User: An isoleucine flanked by charged side chains marks a helical site on this bacterial target, the putative Se/S carrier protein-like domain-containing protein. How does my 78-residue minibinder meet it?

Target: MTGKPDYLIALFNSVSHVIRAERILNGQGIPHKIVPVPKHISSDCGVCIRFLPEYRDQIIQKLEGKTEIIEIREL

Starting binder: PSEEEIEKMIDDMRLLIDLLKRLVKEESKERVKILFPYFKKLYEAMVEARKEAESNKEFREVFKEAEETVNKLIKYLQ

This is the structural model for those sequences.
């Protein structure tokens, strides 16, 4: 019983990578949001893309070869 | 900056302005606040590059739009 969904985040090397990923996902209609990287995660980039687990494989596939995801973590 | 670096600045700023405008339209002030430091940093980099990039029409157009967006976002965020 949770008051919010179990989100995943995709981490990127730079904000440039994040905004390119966002553009692709937005153009494909894949639900996502740009959020701050959680404080407990060490990252060179302070923002990441949050999404529901059901879109994980779609996101990986659509971004493959276009903008590199460094890591996917639980939010 | 190289011609490739100038083109990257143009592309990144276009994407960022489009995103920021969508977030403002959605009234996502928190998301705009999250991205504003990056937007301002990129804008300042474009200011530094403008002498070397002034012959590039696309740079001038995007820079003008970025300048207008900076002013609007400062007011939007207080």
């Amino acid at each position: 019983m949770t008051g919010k969904p179990d989100y995943l985040i995709a981490l990127f090397n730079s904000v440039s990578h994040v905004i390119r990923a966002e553009r692709i996902l937005n153009g494909q209609g894949i639900p996502h949001k740009i959020v701050p990287v959680p404080k407990h995660i060490s990252s060179d980039c302070g923002v990441c893309i949050r999404f529901l687990p059901e879109y994980r494989d779609q996101i990986i596939q659509k971004l493959e070869g276009k903008t590199e995801i460094i890591e996917i973590r639980e939010l | 900056p190289s011609e490739e670096e100038i083109e990257k600045m143009i592309d990144d700023m276009r994407l960022l302005i489009d995103l920021l405008k969508r977030l403002v339209k959605e009234e996502s002030k928190e998301r705009v606040k999250i991205l504003f430091p990056y937007f301002k940093k990129l804008y300042e980099a474009m200011v530094e590059a403008r002498k070397e990039a002034e012959s590039n029409k696309e740079f001038r157009e995007v820079f003008k739009e970025a300048e207008e967006t900076v002013n609007k976002l400062i007011k939007y965020l207080q």

Reply: That is target I19. The binder's first helix lies against it and nearby target R20, E22 and R23, while the second reaches target V15, I34 and P36. All structures and binding outcomes here come from a model, and none is measured.

User: Call the best design so far the parent. What does the substitution L19Q do to it?

Reply: Binder L19, in the first helix, rests against target E22. Predicted binding is about the same, so the parent stays. Glutamine lies against target I19 instead, suggesting that this position tolerates a polar group.

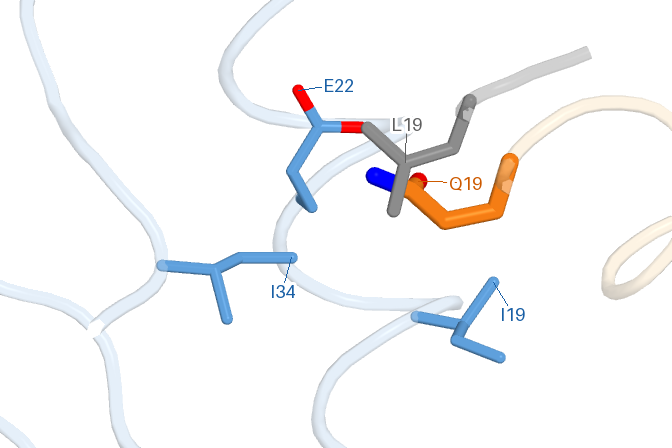
L19Q, with the old side chain gray, the new one orange, and target I19, E22 and I34 blue. Only one of the repeated predictions is pictured each time, with dashes for its possible hydrogen bonds; the discussion ignores those that don't recur across predictions.

User: And L19H?

Reply: Replacing the same leucine beside target E22 again makes little predicted difference, and is not kept. Histidine also meets target I19, perhaps trading one modest contact for another.

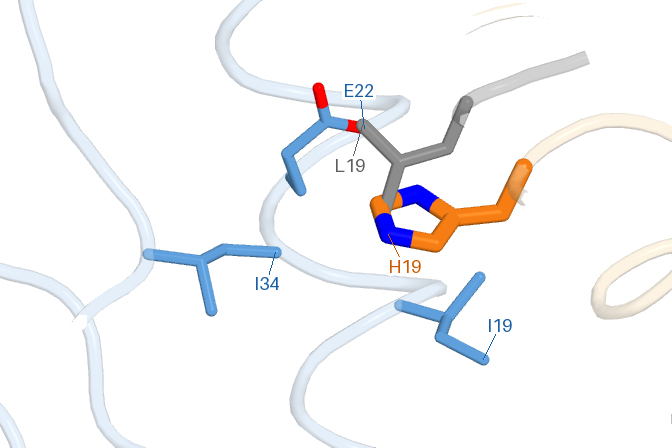
L19H beside target I19, E22 and I34.

User: What about R22T?

Reply: Binder R22, in the first helix, forms a salt bridge with target E22. The variant is predicted to bind far worse. The model cannot place it reliably, probably because short, neutral threonine cannot supply that charge pair.

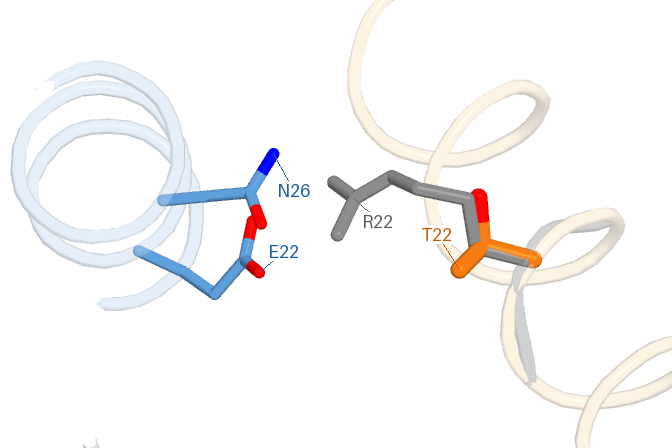
R22T laid onto the parent's pose, near target E22 and N26.

User: Suppose the step is R22E.

Reply: This reverses the charge facing target E22, and is expected to hurt greatly. No dependable pose emerges, plausibly because attraction becomes repulsion.

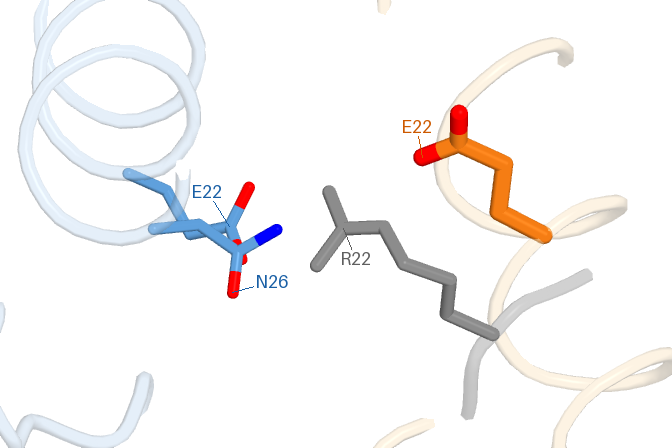
R22E with target E22 and N26.

User: How do D11Q and L35F fare together?

Reply: Binder D11 grazes target R20, and L35, in the second helix, sits against target I34. The result is a much poorer predicted binder, with no settled placement. Phenylalanine may crowd the target's strand, though either substitution could be responsible.

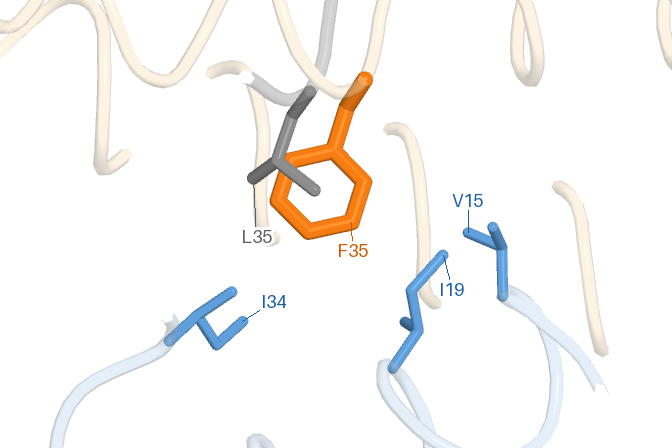
L35F among target V15, I19 and I34.

User: And K8I with L15F?

Reply: In the first helix, binder K8 hydrogen-bonds to target S16 near the like charge of target R20, while L15 covers target I19, R20 and R23. By the model, this variant is far less likely to bind. Phenylalanine keeps those three partners, isoleucine only brushes target R20, and binder D12 loses its hydrogen bond to target S16. The ring may be too bulky, but its effect is not isolated.

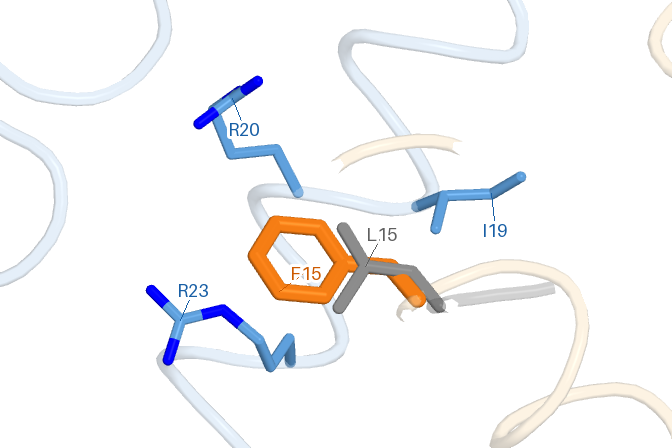
L15F against target I19, R20 and R23.

User: What happens with R31Y and L35K?

Reply: Binder R31, in the second helix, hydrogen-bonds to the backbone of target I34, close to the positive target K33 and R50. Binder L35 touches that same isoleucine. The pair is expected to hurt badly. Tyrosine leans on target K33, while lysine contacts target I34 and takes over the backbone bond. Putting a charge in a hydrophobic patch may cost more than that bond returns.

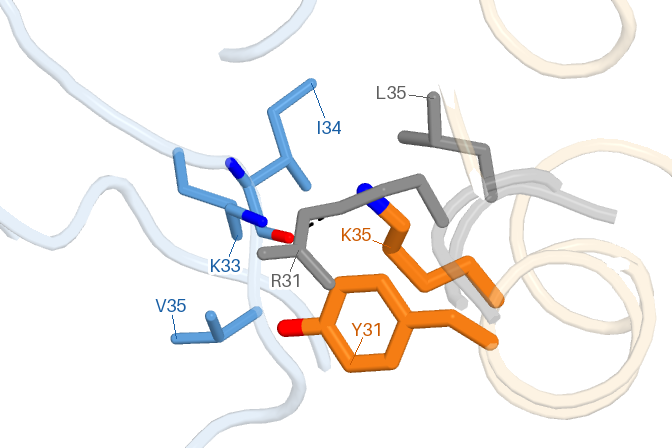
R31Y and L35K by target K33, I34 and V35, with the parent laid onto the new pose.

User: What does R22N do?

Reply: An amide replaces the arginine paired with target E22. Predicted binding is much worse, and the pose is uncertain. Threonine, glutamate and asparagine all fare alike, which points to a need for positive charge, reach, or both.

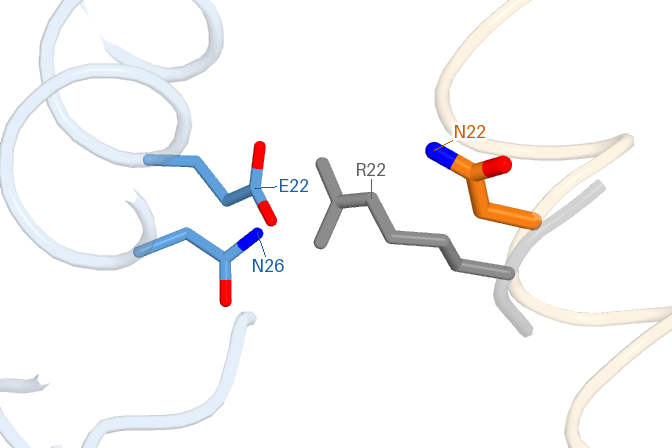
R22N near target E22 and N26.

User: How about D12I with L19K?

Reply: Binder D12 bonds to target S16 and forms a salt bridge with target R20, while binder L19 touches target E22. This step gives a far poorer predicted binder that the model cannot dock convincingly. Since position 19 accepts other polar residues, losing the aspartate is the likelier cause, though lysine may contribute.

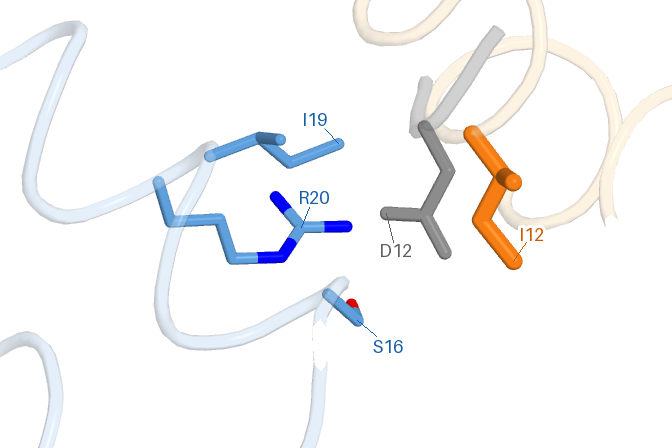
D12I laid onto the parent's pose, beside target S16, I19 and R20.

User: And K8Q?

Reply: This replaces the lysine that bonds to target S16 and sits near target R20. It is predicted to bind better, and becomes the parent. Glutamine rests against target R20, likely relieving repulsion. Binder L19 moves from target E22 to target I19 and I34, and binder L35 gains target V35, although binder D12 loses its bond to target S16.

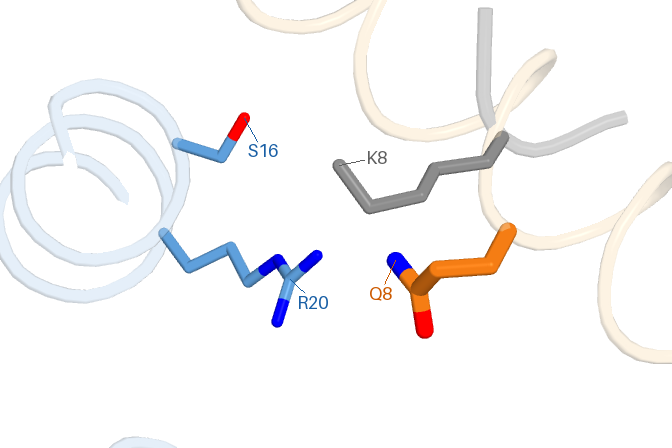
K8Q with target S16 and R20.

User: From that parent, what do Q8T and F39Y do?

Reply: Binder Q8 touches target R20, and F39, in the second helix, nestles among target V15, I19 and I34. The model makes binding much less likely. Threonine hardly reaches target R20, and tyrosine retains only target V15. Its hydroxyl may suit this nonpolar patch poorly, but both positions lose contact.

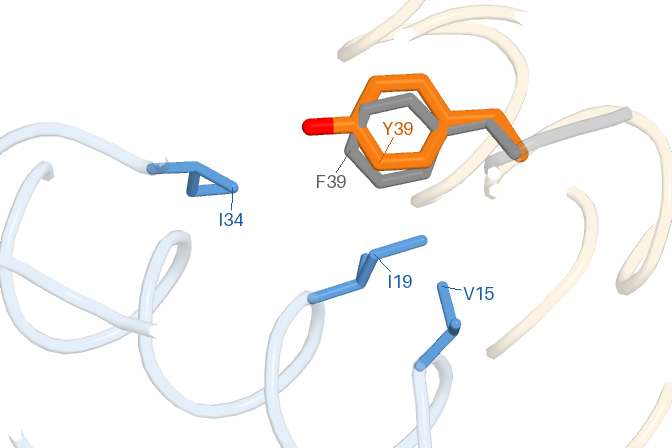
F39Y among target V15, I19 and I34.

User: What about Q8L with I34F?

Reply: Binder Q8 lies against target R20, and the binder's own I34 against target P36. The variant is predicted to bind far worse. Leucine finds no lasting partner, phenylalanine stays on target P36, and binder L35 loses target I34. Either the lost contact at position 8 or crowding by the ring could explain it.

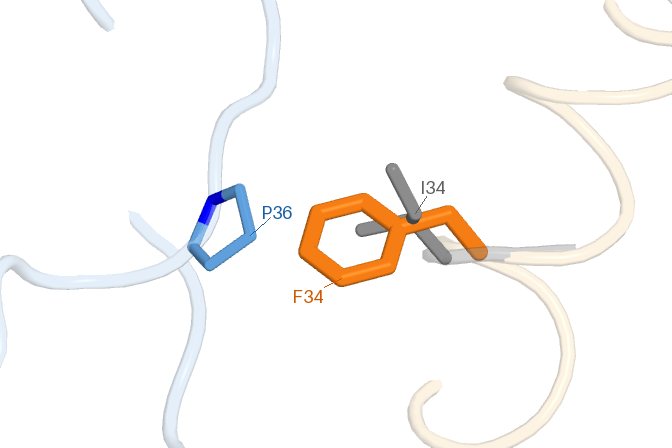
Binder I34F beside target P36.

User: And D11I with L15I?

Reply: In this parent, binder D11 has no consistent target contact, while L15 spans target I19, R20 and R23. The pair is expected to help, and both substitutions carry forward. Binder I11 stays clear of the target, I15 keeps the same partners, and binder L42 gains target I19. Isoleucine's branching might adjust the fit, but the contacts do not reveal which substitution matters.

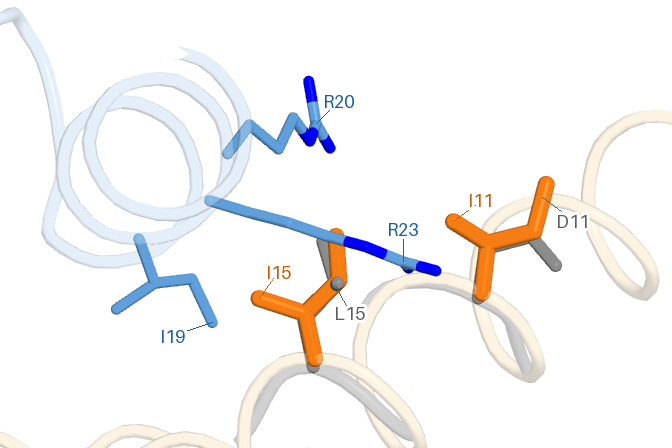
L15I and D11I with target I19, R20 and R23.

User: How does a step with F39Q and L42F go?

Reply: Both second-helix residues touch target V15 and I19, and binder F39 also reaches target I34. This is a much poorer predicted binder. The pose shifts, glutamine makes no stable contact, and the new phenylalanine only skims target V15 and S16. A ring at 42 apparently cannot replace the original hydrophobic pair.

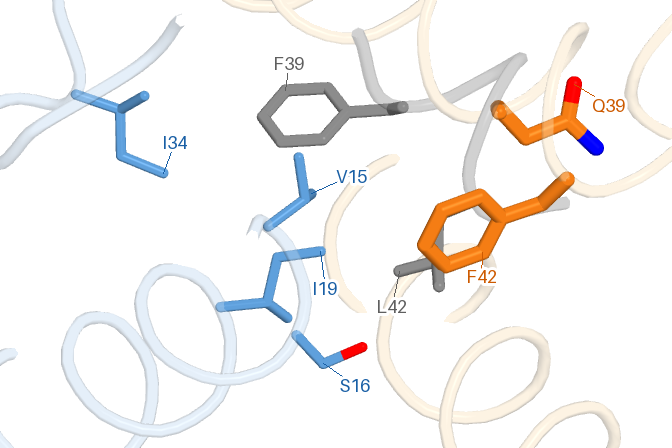
L42F and F39Q near target V15, S16, I19 and I34.

User: What of L16I with R31H?

Reply: Binder L16 lightly touches target I19, and binder R31 bonds to the backbone of target I34, near target K33. Together the substitutions are expected to hurt severely, leaving no trustworthy pose. Histidine may be too short for the backbone bond, although L16I could share the blame.

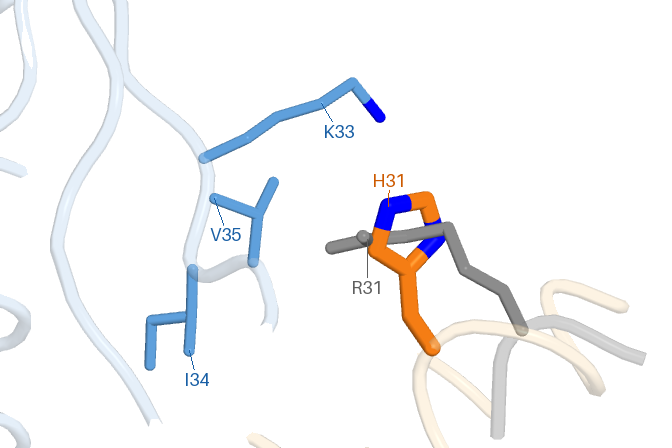
R31H laid onto the parent's pose, by target K33, I34 and V35.

User: And L42D?

Reply: Binder L42 sits against target V15 and I19. With aspartate, the design is far less likely to bind, by the model. It keeps target V15 and gains a hydrogen bond to target S16, but loses target I19. The bond probably cannot repay placing a charge against a nonpolar surface.

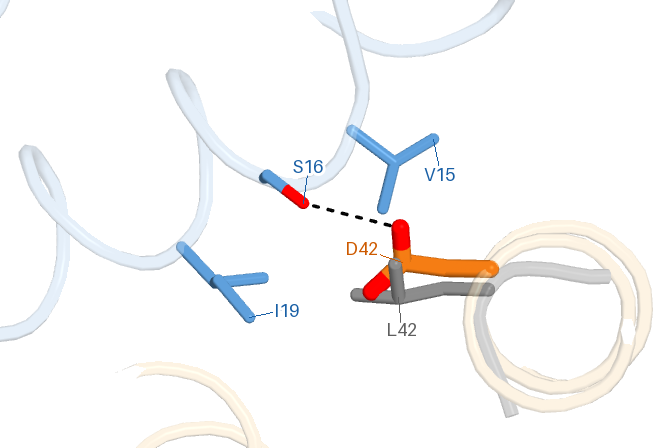
L42D with target V15, S16 and I19.

User: What do I15M and L16I do?

Reply: Binder I15 covers target I19, R20 and R23, while L16 just reaches target I19. Predicted binding is much worse. The pose shifts, with methionine losing target I19 as binder I16 settles against it, and the salt bridge from binder E27 to target K33 disappears. Altered packing may displace the helix, but neither substitution is tested alone.

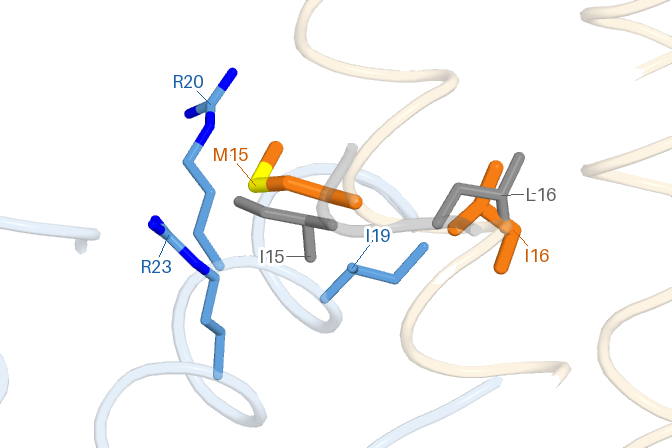
I15M and L16I beside target I19, R20 and R23.

User: How about V70I?

Reply: Binder V70, in the third helix, has no regular contact with the target. The variant is predicted to bind about equally well, so the parent stays. Isoleucine also sits off the interface, which probably explains this, although binder L42 loses target I19.

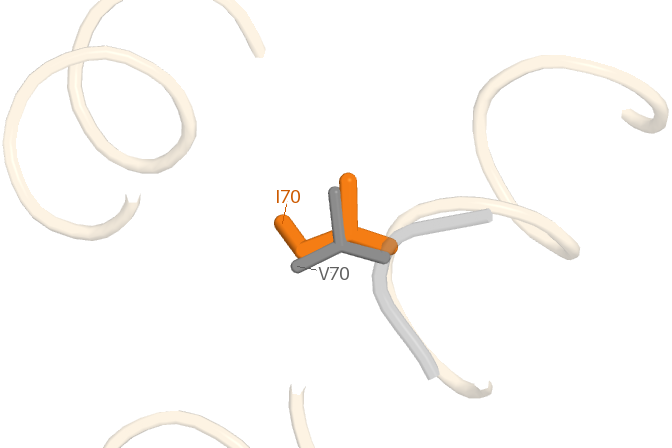
V70I, with no target residue close enough to draw.

User: Which design is best overall, and what does this target want?

Reply: The design carrying K8Q, D11I and L15I is predicted to bind far better than the start, with a confidently modelled interface.

Its sequence: PSEEEIEQMIIDMRILIDLLKRLVKEESKERVKILFPYFKKLYEAMVEARKEAESNKEFREVFKEAEETVNKLIKYLQ

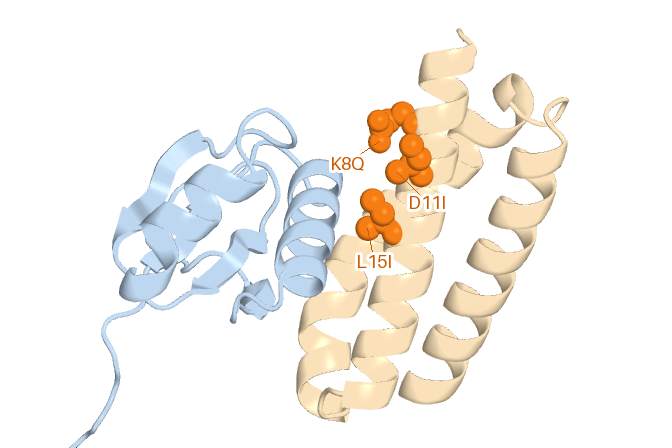
The whole final complex, with the target pale blue, the binder pale orange, and K8Q, D11I and L15I as orange spheres.

The predictions favor a hydrophobic center, with binder I15, L19, F39 and L42 surrounding target I19. Binder I34 and L35 cover the neighboring strand, and Y38 lies on target G46 and V47. Position 19 also tolerates glutamine or histidine.

Around that center, they favor complementary charges: binder R22 with target E22 has the clearest support, alongside binder D12 with target R20 and binder E27 with target K33. They prefer neutral glutamine to lysine at binder position 8, and retain R31 for its backbone hydrogen bond.

They disfavor short or acidic replacements for binder R22, and aspartate at 42. Less certainly, since those substitutions come in pairs, they also disfavor new aromatic rings at 15, 31, 34, 35 or 42, a charge at 35, and polar groups at 39.